# Interface edits in a nanobody directed at a *Streptomyces* transferase

The starting design is a 119-residue nanobody, modelled against a loop and adjoining helices of a *Streptomyces* protein of the 4'-phosphopantetheinyl transferase superfamily. Every reported effect comes from assessing the interface of a predicted complex, so neither structures nor outcomes are measured.

Target sequence: MRKQVPFPRTDGPPDPPRPAVRWGPAPEGDERAATHAALVASAAELTGSPAHLIRVAHDPGGRPRLTGPAAGVQVSLSHAAGVFAVALSRGPAALGVDIEPVRPLPAAALARRWLGDTPADWIAGLPRHERDEAFLVLWTRKEAIGKALGHGLRRGGLTRPVAVPTDWPPARPPGRRLPFPPGTGTGSDTVTTVVTPTGSTRAVLSIAVSGRPAAPFFADLGDWRTAAFQ

Starting design: DVQLVESGGGLVQAGGSLRLSCAASGFTFSSYDMYWGRQAPGKGREWVSGISPDGDIIAYASSVKGRFTISRDNAKNTLYLQMNNLKPEDTALYYCARGDLEEGLYFYWGQGTQVTVSS

The two are predicted to dock like this:
Amino acid sequence: MRKQVPFPRTDGPPDPPRPAVRWGPAPEGDERAATHAALVASAAELTGSPAHLIRVAHDPGGRPRLTGPAAGVQVSLSHAAGVFAVALSRGPAALGVDIEPVRPLPAAALARRWLGDTPADWIAGLPRHERDEAFLVLWTRKEAIGKALGHGLRRGGLTRPVAVPTDWPPARPPGRRLPFPPGTGTGSDTVTTVVTPTGSTRAVLSIAVSGRPAAPFFADLGDWRTAAFQ
Amino acid sequence: DVQLVESGGGLVQAGGSLRLSCAASGFTFSSYDMYWGRQAPGKGREWVSGISPDGDIIAYASSVKGRFTISRDNAKNTLYLQMNNLKPEDTALYYCARGDLEEGLYFYWGQGTQVTVSS
């Protein structure tokens, strides 16, 4: 049985439209294809349109867009080794989603390089077995926020502040909506992070929403192939 | 065609020093974050240190901070680890790794060089 939360109703509730977030396992090496298929299937459900008319395109900056009958739907996608995630909304809110499987990482070094000294020191103060997940929570938030704001984030001079959590470990599902860090986005922009089983592993999933959205829905697609045919 | 070849390991007495090197080829060395990791007998692999392309951002595991120094020479495509005040618990196979963020958080590993610290 597919464990999918229904998309927000399109019939009457005027505002704000709720973003939908869906994720699941993907065969290693096929993550991109699984992500695109899930995005198209989800967009077809959301719009009531035939899936074969919907295509995934990318703008010059690499940002995904839908074509065909779903062209107005806001989207974000992410994949990593063995997992994928997609986020969709009919509303005007910009979206960013990022997913990473929990695994051994050079968490202190990556945090110092990409998150800054304060988050890096906080991670280094955690028990060693918590450090990889802690890094991925902060990393996926930073990546999701960057995607929602339309920023290119992988290199160089762009350093957006990353907030250190006020509580650790984070609450388990449902995730808590947090504001973007001060000076980033607007006061109504939020990011939500969950850590959840995904296939044979655990994954950290963050969604950022720029604007005044309802709480996001979360659905586990399980096998990405079955999502396209259910 | 990415190659990372570690050298400089050996047997050393506690309190001694060693300098490890990692010769890199098959990619533009100066564009990548580089890392040292290690694996002690019967234990999982542990990250030791990392350094940014320009060398301006450096991090260490708490177990080696103050004793180990990571550095790089981009003109020679070489990464270094200076290890001072070595302890028996530093005994491990030491690996060089290149970071790659294009497909998530992936790393390319060398074959490793053995460091053995006698008490």

Numbering is sequential along each chain and follows no antibody scheme. In CDR1, D33 forms a salt bridge with target R113, and Y35 lies against target P106 and A109. In CDR2, S52 meets target R113, I57 rests on target R112 and R113, and A59 faces target A109. Framework W47 and CDR3 F107 both cover target L105 and P106. Elsewhere in CDR3, L101 touches target W114, Y106 meets target A81, and the binder's own L105 sits among target E100, L105 and W139.

Each step is compared with the baseline, the best design up to that point. All edits are to the binder.

## 1. D33S

D33S is predicted to weaken binding sharply. The aspartate pairs its negative charge with target R113, which a short, neutral serine cannot do. The variant has no reliable placement on the target, plausibly because this salt bridge is lost.

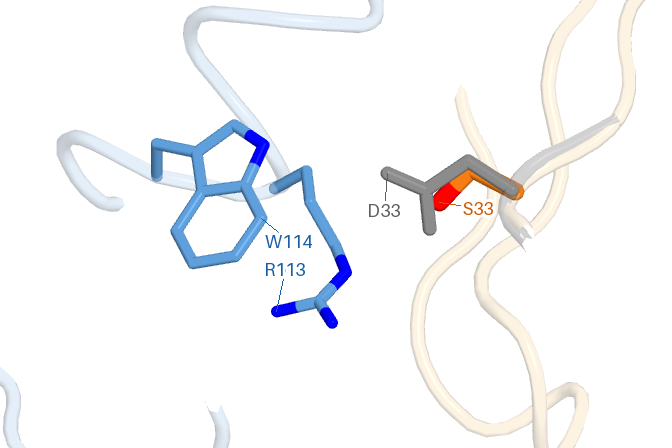
D33S is laid onto the baseline pose near target R113 and W114, with the old side chain gray, the new one orange and target residues blue. These views use one predicted model apiece and draw its polar contacts as dashes; the discussion ignores those that don't recur across predictions.

## 2. A59I and L105W

Together, A59I and L105W greatly weaken predicted binding. Both enlarge side chains already in contact, one with target A109 and the other with target E100, L105 and W139. Crowding could explain the uncertain docking, but either edit may be responsible.

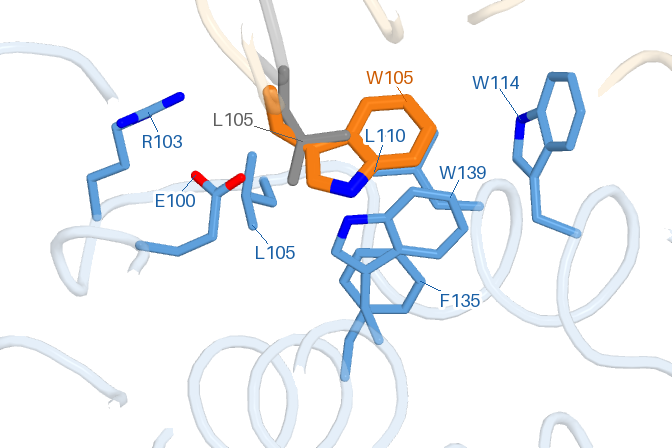
Binder L105W is shown among target E100, L105, L110, F135 and W139.

## 3. G104E

With G104E, binding is expected to be much weaker. The glycine only grazes target E100, and glutamate would bring a second negative charge close to it. Repulsion is a reasonable inference, though there is no dependable model of the complex to confirm it.

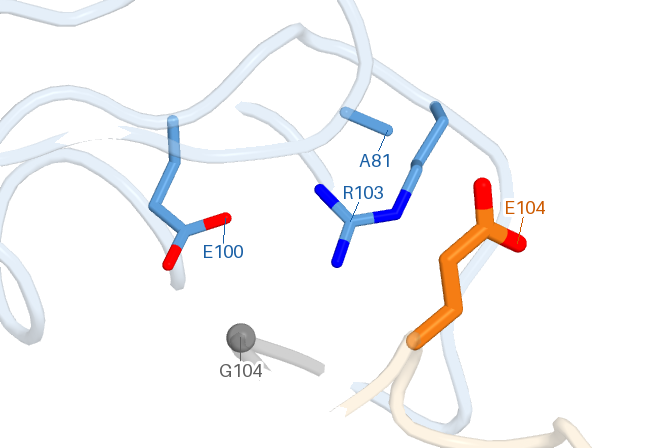
G104E is overlaid on the baseline pose beside target A81, E100 and R103.

## 4. E103N and Y106S

The pair E103N and Y106S is predicted to strengthen binding, and both edits enter the baseline. Binder position 103 has no stable contact before or after. At 106, the tyrosine's packing and hydrogen bond to the backbone of target A81 give way to a faint touch on target R103, while binder S52 loses its packing against target R113. These contacts do not explain the gain.

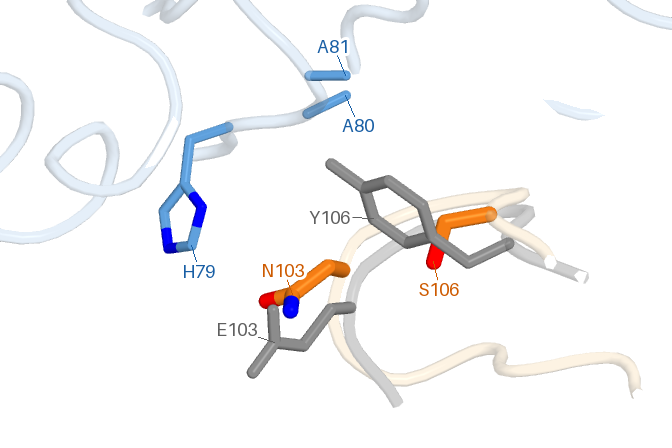
Y106S and E103N appear with target H79, A80 and A81.

## 5. L101W and G104N

Combining L101W with G104N weakens computed binding by a wide margin. A bulky indole replaces the leucine on target W114, and the glycine near target E100 acquires a polar side chain. Either might disturb the fit of CDR3, and the binder's position becomes uncertain.

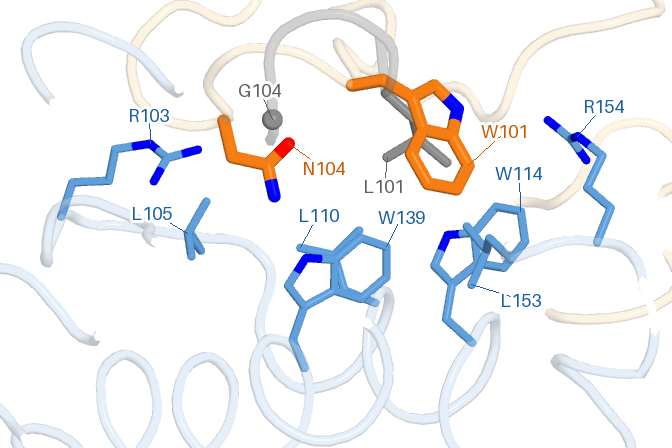
L101W and G104N are set on the baseline pose near target R103, W114, W139 and L153.

## 6. S52N and I57F

Predicted binding falls steeply with S52N and I57F. In the baseline, the serine just brushes target R113, while the isoleucine lies along target R112 and R113. Larger residues may fit poorly against these arginines, but the variant yields no trustworthy contacts to examine.

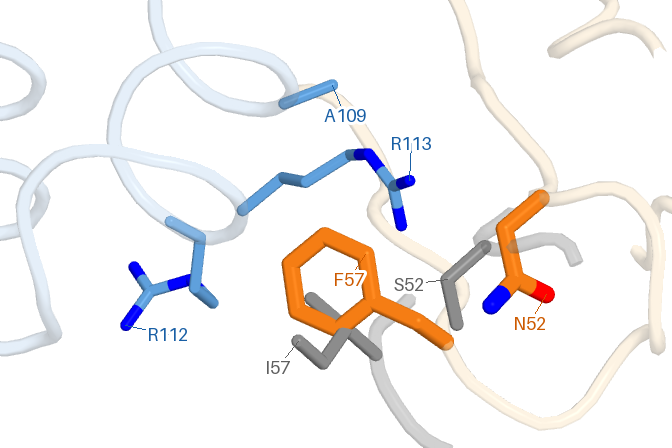
I57F and S52N are drawn with target A109, R112 and R113.

## 7. A59R

A59R alone is predicted to weaken binding severely. The alanine's methyl group sits against target A109, on a helix that also carries R112 and R113. Arginine may be too long for this space, or repelled by the nearby positive charge, and no convincing complex emerges.

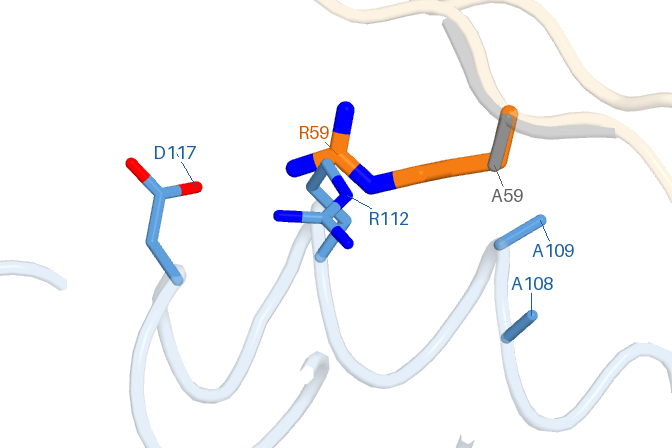
A59R is placed on the baseline pose beside target A108, A109, R112 and D117.

## 8. N103D and F107P

N103D with F107P brings a large predicted loss of binding. Binder N103 has no lasting contact, whereas F107 covers target L105 and P106. Proline removes that aromatic surface and constrains the backbone, making it a likely cause of the poorly defined complex, although the added negative charge may also matter.

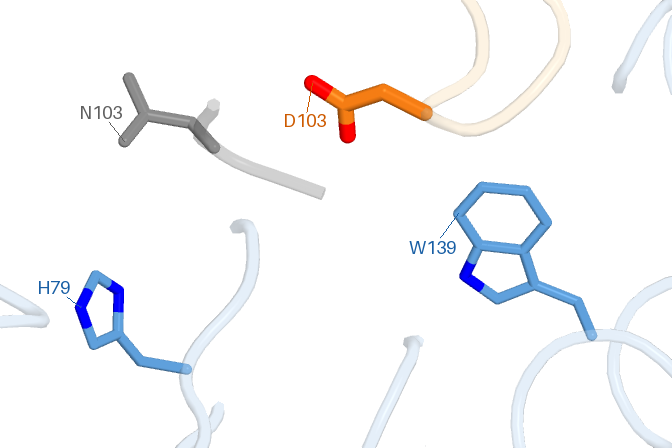
N103D is superimposed on the baseline pose with target H79 and W139.

## 9. G104K and S106G

G104K and S106G leave predicted binding essentially unchanged, and neither is kept. Where glycine only skirts target E100, lysine reaches target W114, W139 and L153, presumably using its hydrocarbon stem. Binder position 106 loses its slight contact with target R103. The new packing may be offset by partial burial of a charge, or by the edit at 106.

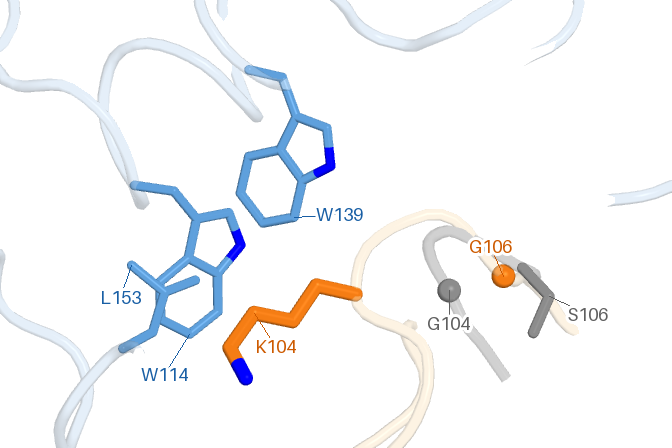
G104K and S106G are shown near target W114, W139 and L153, with the old binder laid onto the new pose.

## 10. Y35W and S52Y

Introducing Y35W and S52Y is expected to weaken binding greatly. The tyrosine against target P106 and A109 becomes a wider ring system, and the small serine near target R113 becomes aromatic. The variant cannot be placed with confidence, perhaps owing to excess bulk at one or both sites.

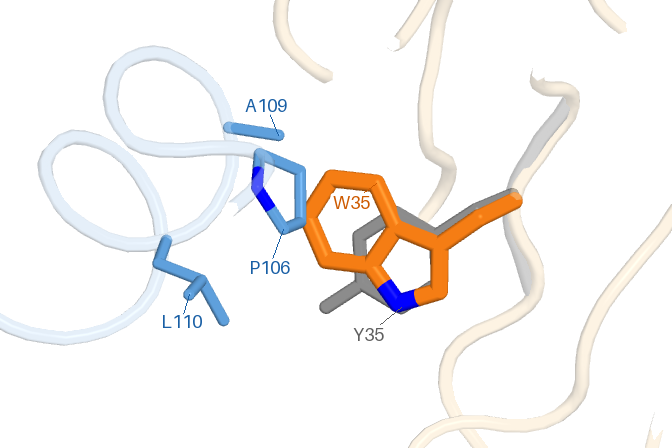
Y35W is overlaid on the baseline pose next to target P106, A109 and L110.

## 11. L105H

L105H makes modelled binding far weaker. The baseline leucine nestles among target E100, L105, F135 and W139, and its backbone hydrogen-bonds to target R103. Flat, polar histidine probably suits this largely hydrophobic pocket poorly, and the docking is left unresolved.

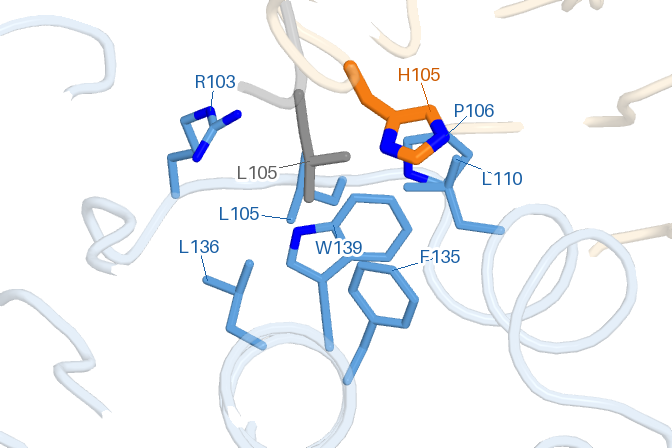
Binder L105H is laid onto the baseline pose among target R103, L105, L110, F135 and W139.

## 12. I57F and L105E

A large drop in predicted binding follows I57F and L105E. The first puts a rigid ring against target R112 and R113, and the second puts a carboxylate where leucine meets target F135 and W139. Burying that charge should be costly, but the two effects are not separated and the new contacts are uncertain.

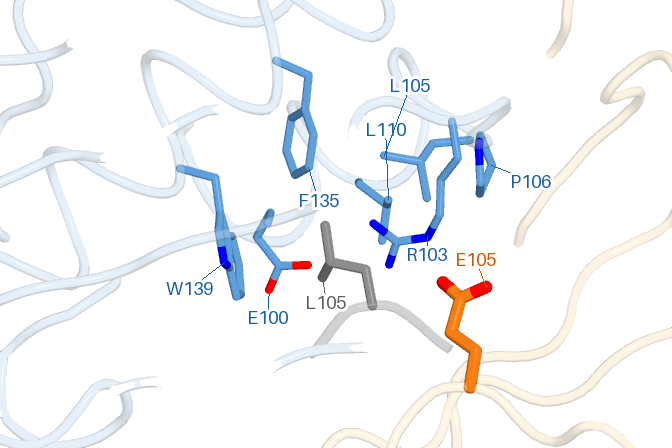
Binder L105E is set on the baseline pose with target E100, L105, F135 and W139.

## 13. A59V and G104T

A59V and G104T are jointly predicted to weaken binding substantially. Each adds a side chain that branches close to the backbone, one opposite target A109 and one near target E100. Either site may lack room for such a branch, and no clear binding mode results.

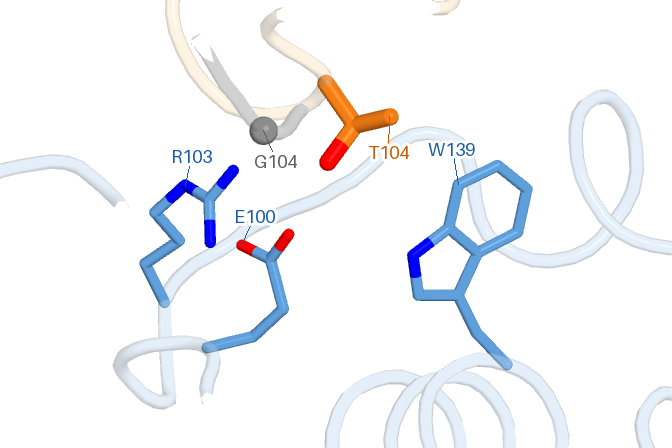
G104T is placed on the baseline pose near target E100, R103 and W139.

## 14. G104P

G104P is predicted to strengthen binding greatly, and it joins the baseline. In place of glycine's marginal contact with target E100, proline packs against target W114 and W139. Binder A59 also gains a contact with target A108.

Proline's nonpolar ring is a good partner for tryptophan, and its restricted backbone may hold CDR3 in a suitable shape. Lysine reaches the same tryptophans in step 9 with no net gain, albeit alongside a second edit, which suggests that rigidity or the absence of charge matters as well as contact.

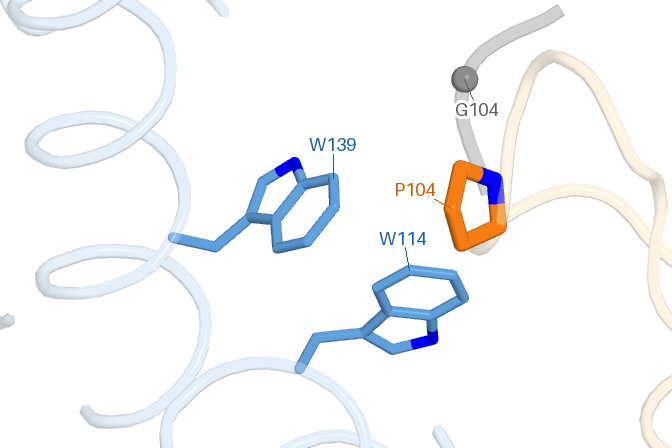
G104P is shown against target W114 and W139, with the old binder laid onto the new pose.

## 15. I57Y and G99P

With I57Y and G99P, computed binding weakens drastically. Tyrosine replaces the aliphatic contact with target R112 and R113. Binder G99 has no persistent target contact, but proline there could bend the base of CDR3. Either change might account for the lack of a credible bound arrangement.

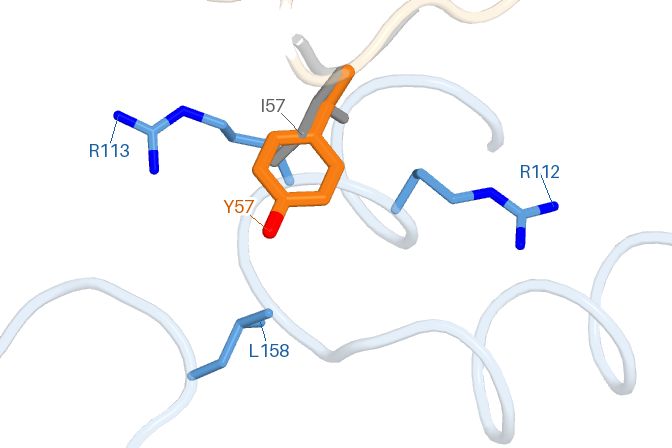
I57Y is overlaid on the baseline pose beside target R112, R113 and L158.

## 16. Y35V and A59N

Y35V plus A59N gives much weaker predicted binding. Valine probably cannot span target P106 and A109 as the tyrosine does, while asparagine brings a larger, polar group up to target A108 and A109. The resulting model is too uncertain to show which matters more.

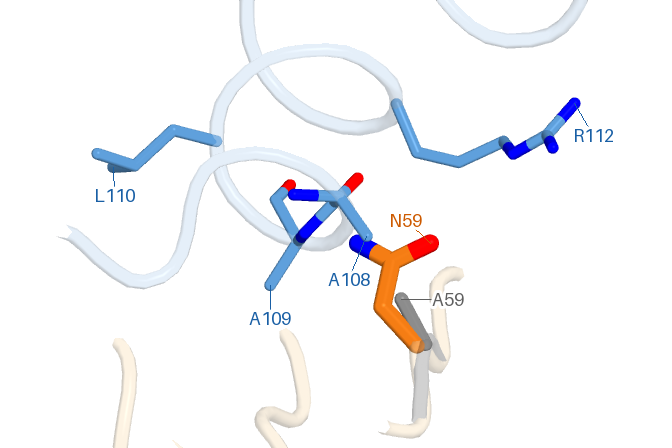
A59N is set on the baseline pose with target A108, A109, L110 and R112.

## 17. L105F

L105F is predicted to weaken binding heavily. The leucine now fits among target E100, L110, F135 and W139, keeping its backbone hydrogen bond to target R103. Phenylalanine is also hydrophobic, yet gives no well-defined complex, which suggests that the pocket selects for size and shape too.

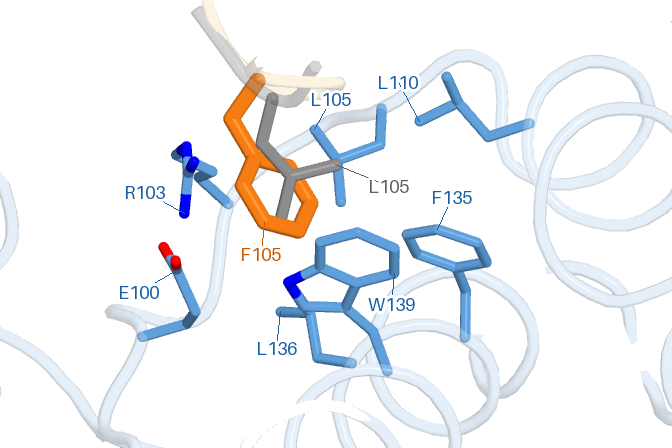
Binder L105F is drawn among target E100, R103, L110, F135 and W139.

## The resulting design and its interface

The best design is that of step 14, carrying E103N, G104P and Y106S. Its interface is modelled with confidence, and its predicted binding is far stronger than that of the starting design.

Final design: DVQLVESGGGLVQAGGSLRLSCAASGFTFSSYDMYWGRQAPGKGREWVSGISPDGDIIAYASSVKGRFTISRDNAKNTLYLQMNNLKPEDTALYYCARGDLENPLSFYWGQGTQVTVSS

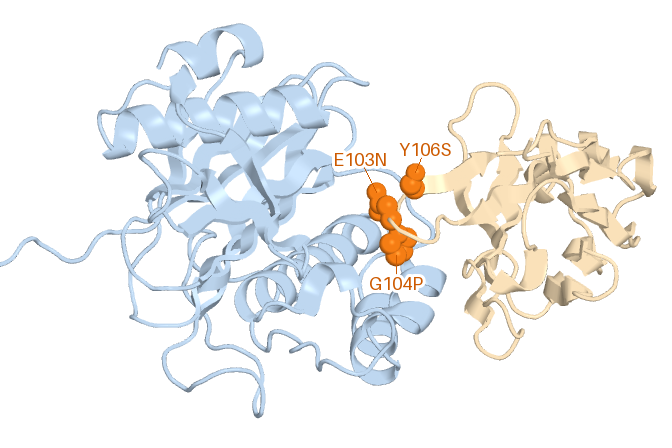
The whole final complex is shown with the target pale blue, the binder pale orange and the side chains from E103N, G104P and Y106S as orange spheres.

The predictions favor compact, nonpolar CDR3 residues against the target's aromatic patch: proline at binder position 104 for target W114 and W139, and leucine at 105 for the pocket lined by target L110, F135 and W139. Along the target helix, they favor aspartate at binder position 33 to pair with target R113, and a small alanine at 59 opposite target A108 and A109. Single edits argue against serine at 33, arginine at 59, glutamate at 104, and histidine or phenylalanine at 105.

The rest of the interface rests on the binder's aromatic Y35, W47 and F107 around target P106, and its aliphatic I57 against target R112 and R113. The evidence here is less direct, since W47 is never varied and the others change only in paired edits. Likewise, binder N103 and S106 are favored only as a pair. Every variant that enlarges binder position 57 or 59 fares much worse, so the predictions favor keeping the close fit to the helix and avoiding extra bulk there.